Testing replacements in a 63-residue minibinder

The target is an AAA domain-containing protein from Micrococcales, and the sequence shown may be one domain of it.

Target sequence: MNEPRQPDGALILISAPPGTGKSTVLPHMISLARGRAVVADIDEVLEHGTLLGVKVADRSAAAIWPAYDRLWERITSFVTRSGFDMVLFAQVLDKHPAPGAGTVIGWEIDDDVRDIRLQNRQESKATIADARLDAIALRKLLPRSSIIYTSRAETPERCADALWRAVEPHLQSK

Starting binder sequence: HYRGLSYEEFMKYYQELMEKTISLGRYYSKKYEDIPEANGNNLSEEEKAKARKILLEEIVDKV

The two are predicted to dock like this:
Amino acid sequence: MNEPRQPDGALILISAPPGTGKSTVLPHMISLARGRAVVADIDEVLEHGTLLGVKVADRSAAAIWPAYDRLWERITSFVTRSGFDMVLFAQVLDKHPAPGAGTVIGWEIDDDVRDIRLQNRQESKATIADARLDAIALRKLLPRSSIIYTSRAETPERCADALWRAVEPHLQSK
Amino acid sequence: HYRGLSYEEFMKYYQELMEKTISLGRYYSKKYEDIPEANGNNLSEEEKAKARKILLEEIVDKV
């Protein structure tokens, strides 16, 4: 019979605008975690950015966002209620941390670097402008001490190192 | 209830959950196959409301 005395795992969100480098950093974060946490991106359940024919990240899809948040509440709860920590890369929240999240860490890069990365992905001028607004919102929503800046000189590996150092104190696992 | 598993054992079930979620998305997307993916944000408000309803009532419930 299982002893139910172990605490639930922690949920740590890494919040960043599109174009910050989440997909590039993710494999390195998984490697750094070394089995101490489930590391994931909220886009993992999308195919070509879509679910049920809907491009989830687009503002025209806002009506689906509460349902998509409910889906991730189920997934994150499955992980944390099983006793494992979770590090989840997420978009910029327009309110202070989602229910259930123990910690939210912001991830910031130079605006011009993000612009270039989004341009290289053939993103529209509107999308690039929206990402700049998300970056401004991030700085308003989180204390500066909760925001990790990585410079253009840093490799994906070094970005992951910086993010992991910010995440590690919040894990329940040792 | 998955408490007491090693990380490796747990990750097997986590991966199954993620694959199930993607598979449910694919299954219900076939009912929208006359809606091009390239025009996913050109869906009518009725089509987006149907997607929201399916997500809440079918996919979330099974995950």
């Amino acid at each position: 019979m299982n002893e139910p005395r172990q605490p639930d795992g922690a949920l740590i969100l890494i919040s960043a605008p599109p174009g910050t480098g989440k997909s590039t950093v993710l494999p390195h974060m998984i490697s750094l975690a070394r089995g101490r946490a489930v590391v994931a991106d909220i886009d993992e359940v999308l195919e070509h950015g879509t679910l049920l024919g809907v491009k989830v990240a687009d503002r025209s899809a806002a009506a689906i966002w509460p349902a998509y948040d409910r889906l991730w509440e189920r997934i994150t709860s499955f992980v944390t209620r099983s006793g494992f920590d979770m590090v989840l890369f997420a978009q910029v929240l327009d309110k202070h941390p989602a229910p259930g999240a123990g910690t939210v860490i912001g991830w910031e890069i130079d605006d011009d670097v993000r612009d270039i990365r989004l341009q290289n992905r053939q993103e529209s001028k509107a999308t690039i402008a929206d990402a700049r607004l998300d970056a401004i919102a991030l700085r308003k929503l989180l204390p500066r001490s909760s925001i990790i800046y990585t410079s253009r000189a840093e490799t994906p590996e070094r970005c992951a190192d910086a993010l992991w150092r910010a995440v590690e104190p919040h894990l329940q696992s040792k | 209830h998955y408490r007491g598993l090693s990380y490796e054992e747990f990750m097997k079930y986590y991966q199954e959950l993620m694959e199930k979620t993607i598979s449910l998305g694919r299954y219900y997307s076939k009912k929208y196959e006359d809606i091009p993916e390239a025009n996913g944000n050109n869906l009518s408000e009725e089509e987006k409301a149907k997607a929201r309803k399916i997500l809440l009532e079918e996919i979330v419930d099974k995950v």

Every structure and every change in binding described here is computed by a model that scores predicted interfaces; nothing has been measured.

The starting binder is the first working design. What happens if T21, in helix 1, becomes lysine and D61, in helix 2, becomes glutamate (T21K + D61E)?

Result: predicted affinity falls sharply, and the working design stays as it was. T21 rests against the target's V45 and L71, while K21 has no steady contact with the target. Residue 61 only grazes the target's R74 before and after. The likely problem is a charged lysine facing two nonpolar side chains, though the pair was not separated.

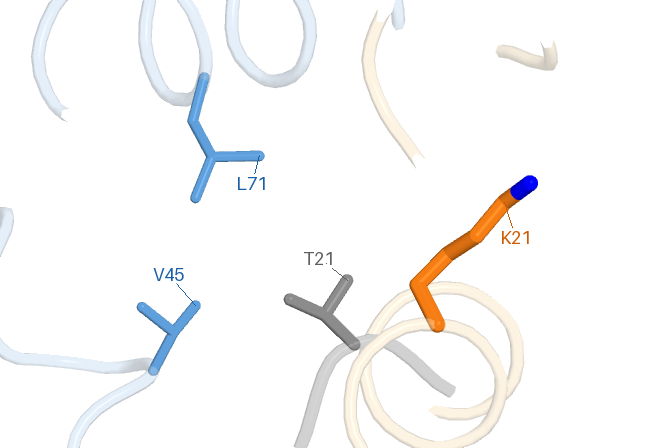
T21K, with the old side chain in gray, the new one in orange and the target's V45 and L71 in blue. The close-ups each come from a single predicted structure, whose polar contacts are dashed; the description keeps to bonds found in a majority of the models.

Next, two arginines become lysines: R3 in the N-terminal loop and R52 in helix 2 (R3K + R52K). Does the binder notice?

Result: hardly; predicted binding is about level, so the working design is kept. R3's side chain forms a salt bridge with the target's D8, touches S82 and hydrogen-bonds to the backbone of Q6 and R81. K3 keeps all of this except the bond to R81. At position 52, arginine sits against the target's I64, and lysine makes only light contact there. Both replacements preserve the positive charge, which may be why so little changes.

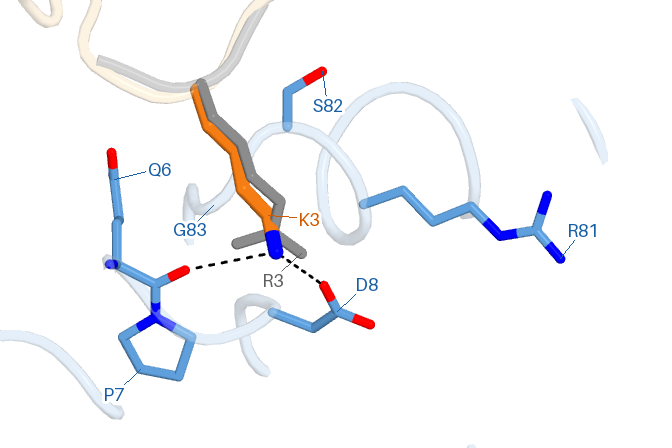
R3K beside the target's Q6, D8, R81 and S82.

Now four replacements together: Y7K in helix 1, with R52Y, L55M and I59L in helix 2. Better or worse?

Result: the design is predicted to bind much worse and is not carried forward. The model cannot place this variant reliably, so only the old contacts can be read. Y7 lies against the target's G35 and F84 and hydrogen-bonds to the backbone of A37. L55 reaches L51, I64, A67, Y68 and L71, R52 touches I64, and I59 touches L52. Lysine has no aromatic ring to replace tyrosine's, a plausible part of the loss, but four changes arrived at once.

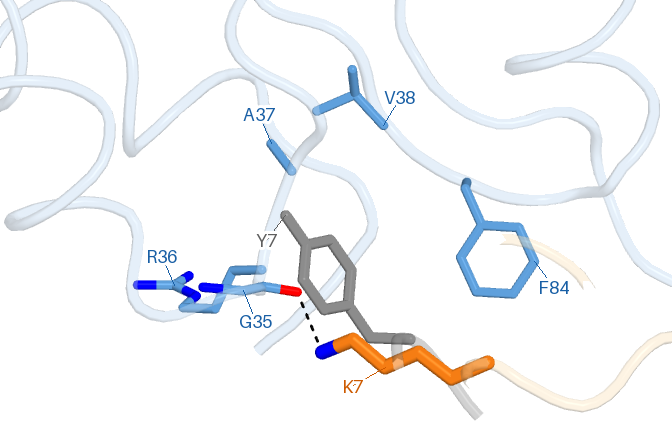
Y7K near the target's G35, A37 and F84.

Staying in helix 2, what if L56 becomes tyrosine and I59 becomes serine (L56Y + I59S)?

Result: this comes out far behind in the prediction, and the working design stands. L56 packs against the target's A67 and R70, and I59 against L52. The variant's own pose is too uncertain to show what replaces those contacts. Serine is small and polar, so it probably covers L52 poorly, but the larger tyrosine could be equally to blame.

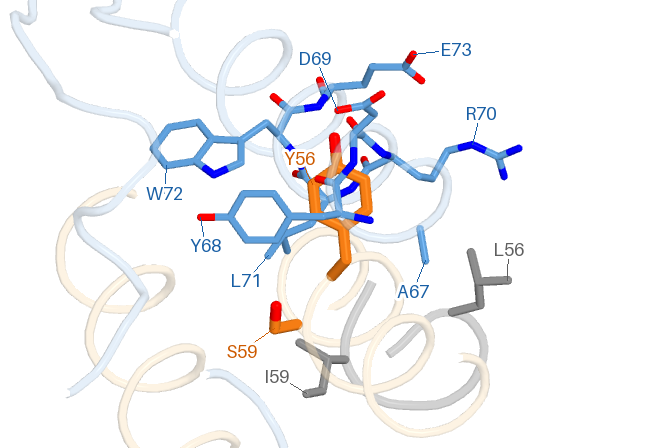
L56Y and I59S, laid onto the earlier design's pose, near the target's A67, R70 and L71.

At the N-terminus, Y2 becomes leucine, while E37, in helix 1, becomes lysine (Y2L + E37K). Which way does this go?

Result: neither way; predicted affinity is essentially unchanged, and the working design is retained. Y2 packs against the target's F78, and so does L2, whose own backbone also hydrogen-bonds to S82. Residue 37 has no steady target contact in either form. Leucine is still a sizeable nonpolar side chain, which probably suffices beside F78.

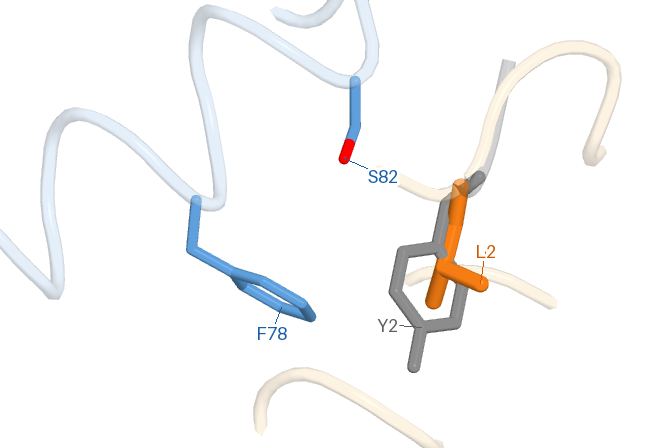
Y2L beside the target's F78 and S82.

What if R3 becomes tyrosine and T21 becomes tryptophan (R3Y + T21W)?

Result: the pair is predicted to impair binding, and it is dropped. Y3 still touches the target's S82 and hydrogen-bonds to the Q6 backbone, but the salt bridge with D8 and the bond to the R81 backbone are gone. W21 keeps L71 and exchanges V45 for I75. Uncharged tyrosine cannot pair with D8, which likely matters, although the tryptophan may share the cost.

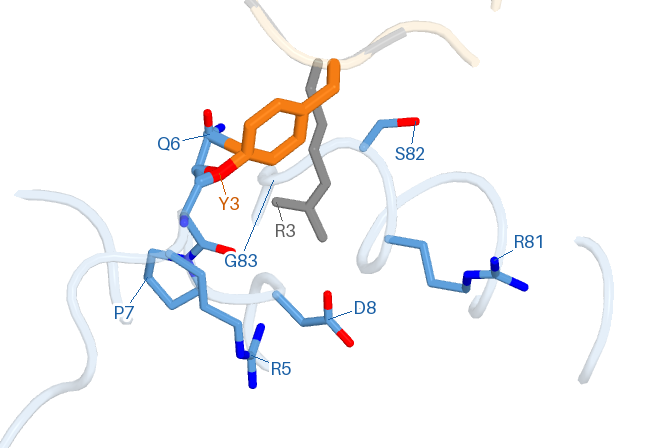
R3Y near the target's Q6, D8, R81 and S82.

Position 21 again, this time as valine, together with alanine at V63 in the C-terminal loop (T21V + V63A). What would you expect?

Result: predicted affinity rises, and this becomes the new working design. V21 meets the same target residues as T21 did, V45 and L71. A63 is smaller and merely skims L71 and R74, where V63 packed against L71. Elsewhere, the side chains of S29 and R52 now hydrogen-bond to the backbone of the target's L52, while M18 loses V45 and I22 loses E47. Valine swaps threonine's hydroxyl for a methyl, which probably suits this nonpolar spot, but the pair cannot be split from this result.

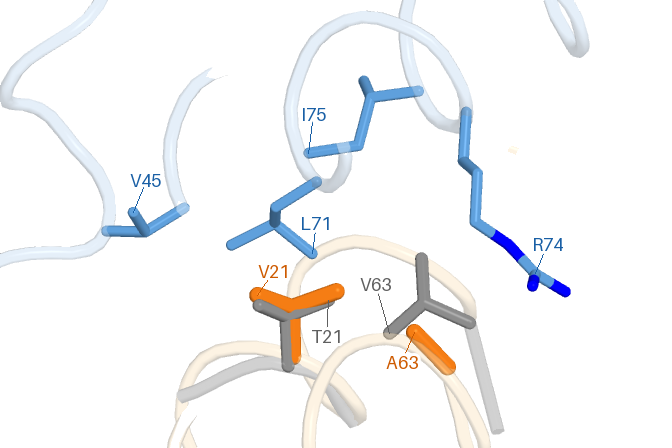
T21V and V63A near the target's V45, L71 and R74.

Would two phenylalanines in helix 2, R52F + L56F, strengthen the working design?

Result: no, they are predicted to diminish binding greatly, and the working design stays. F52 gains the target's L51, A67 and Y68 but gives up V54 and the hydrogen bond to the L52 backbone. F56 leaves I64, A67 and Y68 for R70, L71 and R74. Y7 also loses R34, R36 and its bond to the A37 backbone. Phenylalanine's side chain cannot hydrogen-bond as arginine's did, one possible reason among several.

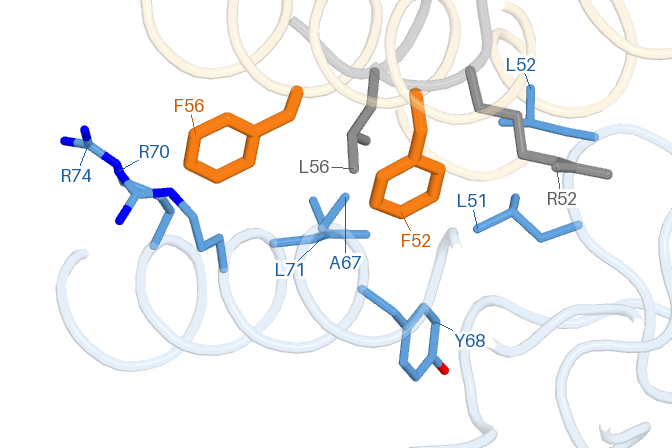
R52F and L56F, with the old binder laid onto the new pose, near the target's L51, L52, A67 and L71.

Four positions change next: Y2V and R3T in the loop, Y14I in helix 1 and V60Y in helix 2. How does the design fare?

Result: it is predicted to bind far worse and is set aside. No trustworthy pose emerges, so the old contacts are the only guide. Y2 covers the target's F78; R3 holds D8 and the backbone of Q6, P7 and R81; Y14 packs against V38, V79 and M86; V60 touches R70 and L71, and its backbone bonds to R74. Threonine carries no charge to pair with D8, a probable contributor, but the group hides each share.

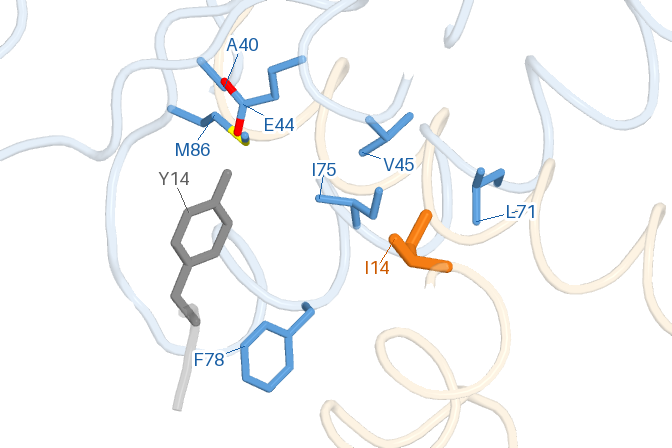
Y14I, laid onto the earlier design's pose, near the target's E44, V45, F78 and M86.

And if Y2V returns alongside Y7T, Y14F and R52K?

Result: again the prediction drops steeply, and nothing is carried forward. The new pose is too unsure to interpret. In the working design, Y7 packs against the target's R34, G35, R36, A37 and F84 and hydrogen-bonds to the A37 backbone, while R52 bonds to the L52 backbone and touches L52 and V54. Y2 and Y14 have the contacts just described. Small threonine probably cannot cover what tyrosine covers at position 7, but no replacement is tested alone.

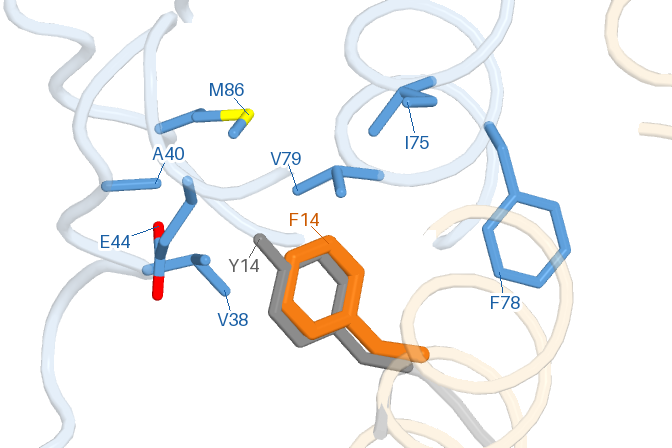
Y14F near the target's V38, V79 and M86.

Can the nonpolar contacts be reshaped with V21F and S29V in helix 1, plus L55I and L56I in helix 2?

Result: the design falls far behind in the prediction, so the working design remains. F21 keeps the target's L71 but trades V45 for I75. V29 touches L52 without the hydrogen bond S29 made to its backbone. I55 still packs against L52, and I56 keeps I64 and A67 while exchanging Y68 for L51. Valine's side chain cannot form a hydrogen bond, which may explain part of the drop; the isoleucine contacts look too similar to say more.

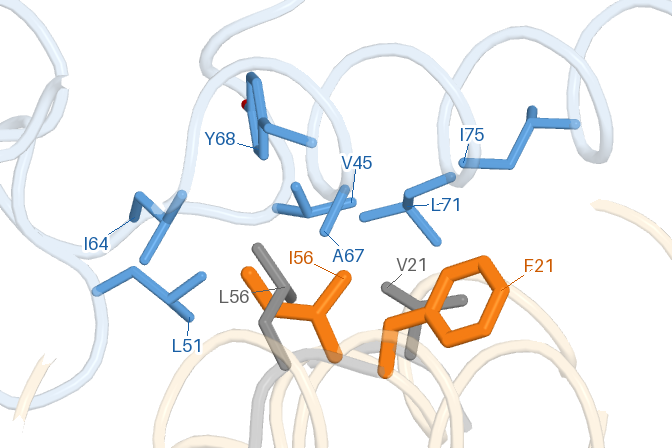
V21F and L56I near the target's V45, L51, I64, L71 and I75.

Four nonpolar side chains are exchanged for other nonpolar ones: F10I and M18I in helix 1, L56M and V60L in helix 2. Gain or loss?

Result: neither to speak of; predicted binding stays about the same, and the working design is kept. I10 retains the target's S82 and F84 but loses F78 and V79. I18 keeps I75 and swaps E44 and W72 for V45. M56 adds L51 and L52 to its old contacts, and L60 adds A67 and R74. All four sites stay nonpolar, so small gains and losses may cancel.

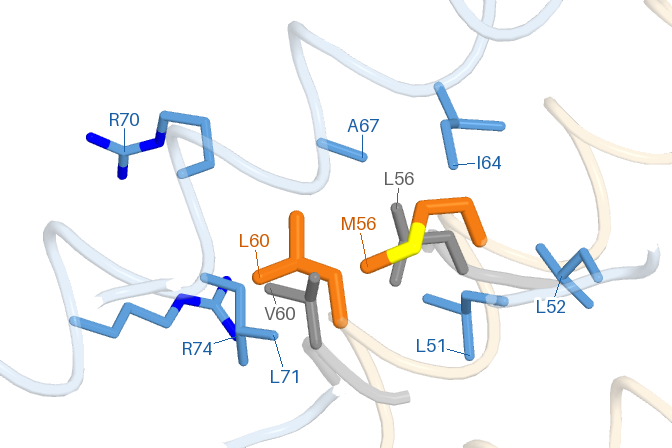
L56M and V60L near the target's L51, L52, A67, L71 and R74.

What about Y7S, F10Q and L17I in helix 1, with L55V in helix 2?

Result: predicted affinity falls heavily, and the variant is discarded. Its pose cannot be trusted. Before the change, Y7 covers the target's 34–37 stretch and F84, F10 packs against F78, V79, S82 and F84, L17 against I75 and F78, and L55 against L52. Polar glutamine is a doubtful substitute among those nonpolar residues, though serine at position 7 could cost as much.

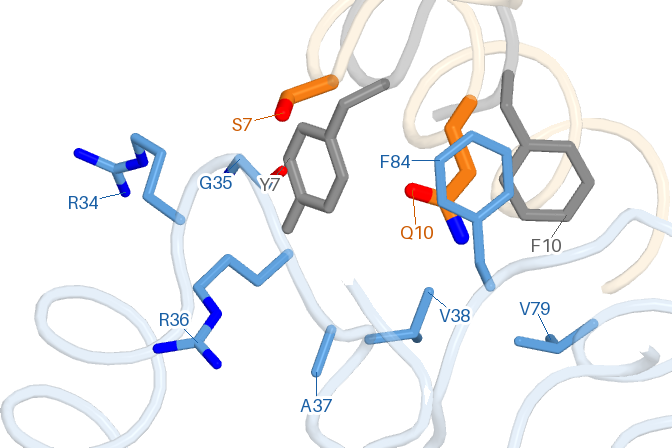
Y7S and F10Q, laid onto the earlier design's pose, near the target's G35, A37, V79 and F84.

Suppose M11, in helix 1, becomes leucine and A63 returns to valine (M11L + A63V). Does that help?

Result: this design is predicted to bind worse, and the working design holds. Residue 11 brushes the target's V38 in either form, and V63 packs against R74. Y14 gains a hydrogen bond to E44, but R3 loses its bond to the P7 backbone and S29 its bond to the L52 backbone. With gains and losses this mixed, the contacts do not clearly explain the result.

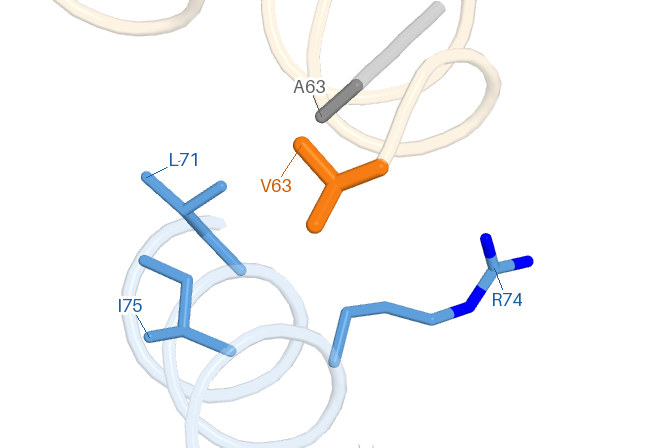
A63V near the target's L71 and R74.

Next come H1M in the loop, Y7R and S29D in helix 1, and V60L in helix 2. Which way now?

Result: the combination is predicted to weaken binding severely and is rejected. R7 hydrogen-bonds to the backbone of the target's G35 and keeps F84, but loses R34, R36 and A37. M1 gains R81, D29 preserves the bond to the L52 backbone, and L60 adds R74 to V60's contacts. With contacts elsewhere largely kept, the loss of tyrosine's ring at position 7 is a reasonable suspect, not a proven one.

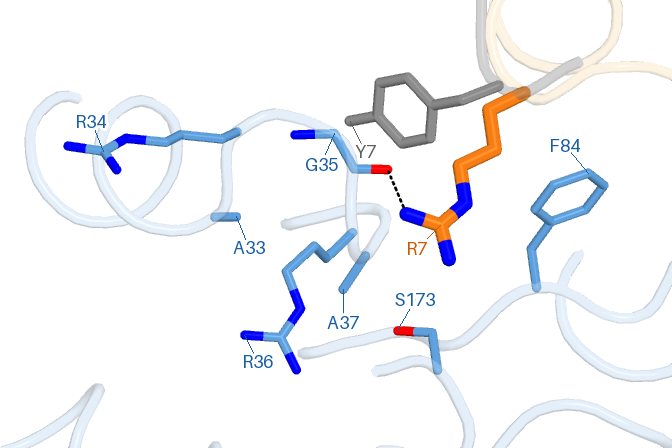
Y7R near the target's R34, G35, R36, A37 and F84.

Another mixed set: R3Y in the loop, R26K in helix 1, and K53V and L56E in helix 2. Better or worse?

Result: much worse in the prediction, so the working design is unchanged. Y3 loses the salt bridge with the target's D8, though it still bonds to the R81 backbone. K26 keeps the salt bridge with E47. K53 barely met the target, and V53 does not meet it steadily at all. E56 holds only A67, losing I64 and Y68. A charged glutamate probably suits that nonpolar patch badly, but losing R3 may also count.

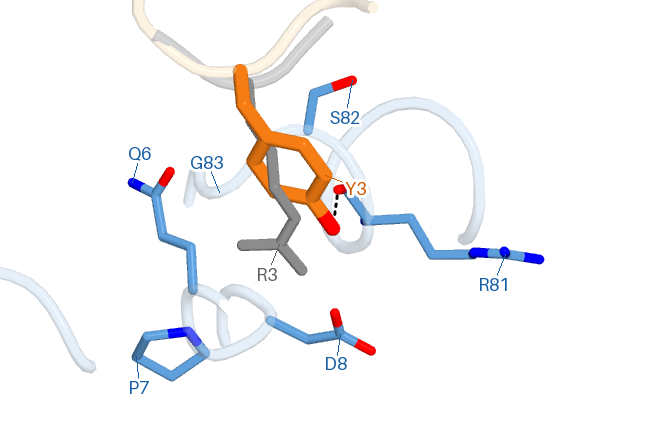
R3Y near the target's Q6, D8, R81 and S82.

Finally, M18I, S29D and P36V in helix 1 are combined with A63V in the C-terminal loop. What does the model say?

Result: the design is predicted to bind better and becomes the working design. I18 packs against the target's V45 and I75, and D29 keeps the hydrogen bond to the L52 backbone. V63 packs against L71, while residue 36 has no steady target contact before or after. Y7 gains V38 but loses R34, R36 and its bond to the A37 backbone; Y14 gains a hydrogen bond to E44. Isoleucine's nonpolar side chain fits its neighbors here, but the gain belongs to the group.

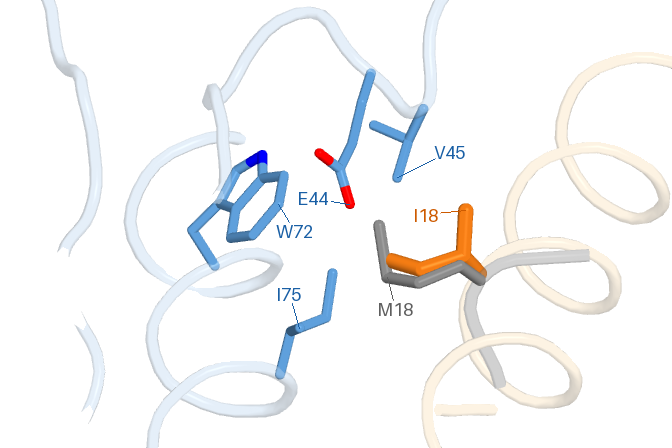
M18I near the target's E44, V45, W72 and I75.

This last design is the overall best, predicted to bind far better than the starting one. It differs from the start by M18I + T21V + S29D + P36V; position 63 is valine again.

Final binder sequence: HYRGLSYEEFMKYYQELIEKVISLGRYYDKKYEDIVEANGNNLSEEEKAKARKILLEEIVDKV

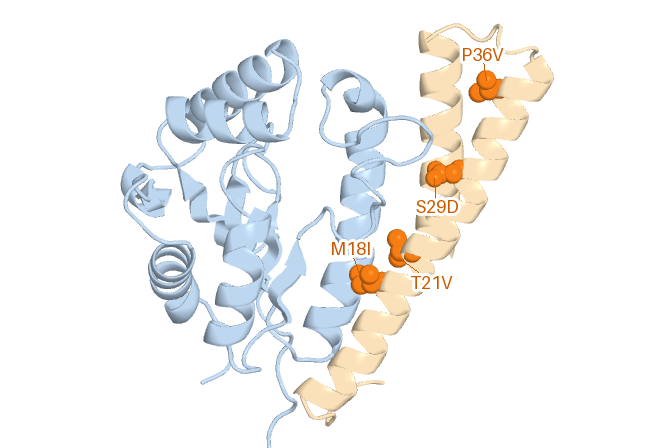
The whole final complex, with the target in pale blue, the binder in pale orange and the side chains that differ from the start as orange spheres.

What does this target want from a binder? The predictions favor a mostly nonpolar face on helix 1. F10, Y14, L17, I18 and V21 line up against the target's V38, V45, L71, I75, F78, V79 and M86. At position 21, valine appears in a winning pair, while lysine, tryptophan and phenylalanine all appear in losing sets. Isoleucine at 18 was level in one group and part of a gain in another.

Tyrosine at position 7 looks worth keeping: lysine, threonine, serine and arginine each came with a large predicted loss, though always in company. Position 3 favors a positive charge facing the target's D8. Lysine held level there, while sets with tyrosine or threonine fell behind.

In helix 2, position 56 calls for a flexible nonpolar side chain against I64, A67 and Y68. Leucine serves, and methionine was tolerated within a level group; sets with aromatic, isoleucine or glutamate replacements lost heavily. L55 is best left alone on present evidence. At position 29, a side chain that hydrogen-bonds to the L52 backbone seems useful, and serine and aspartate both do this. Position 63 remains unsettled, since valine and alanine each appear in better and worse company.

Above all, avoid placing charge against the nonpolar patches or removing it opposite D8, and treat lessons from grouped replacements as leads to test one at a time.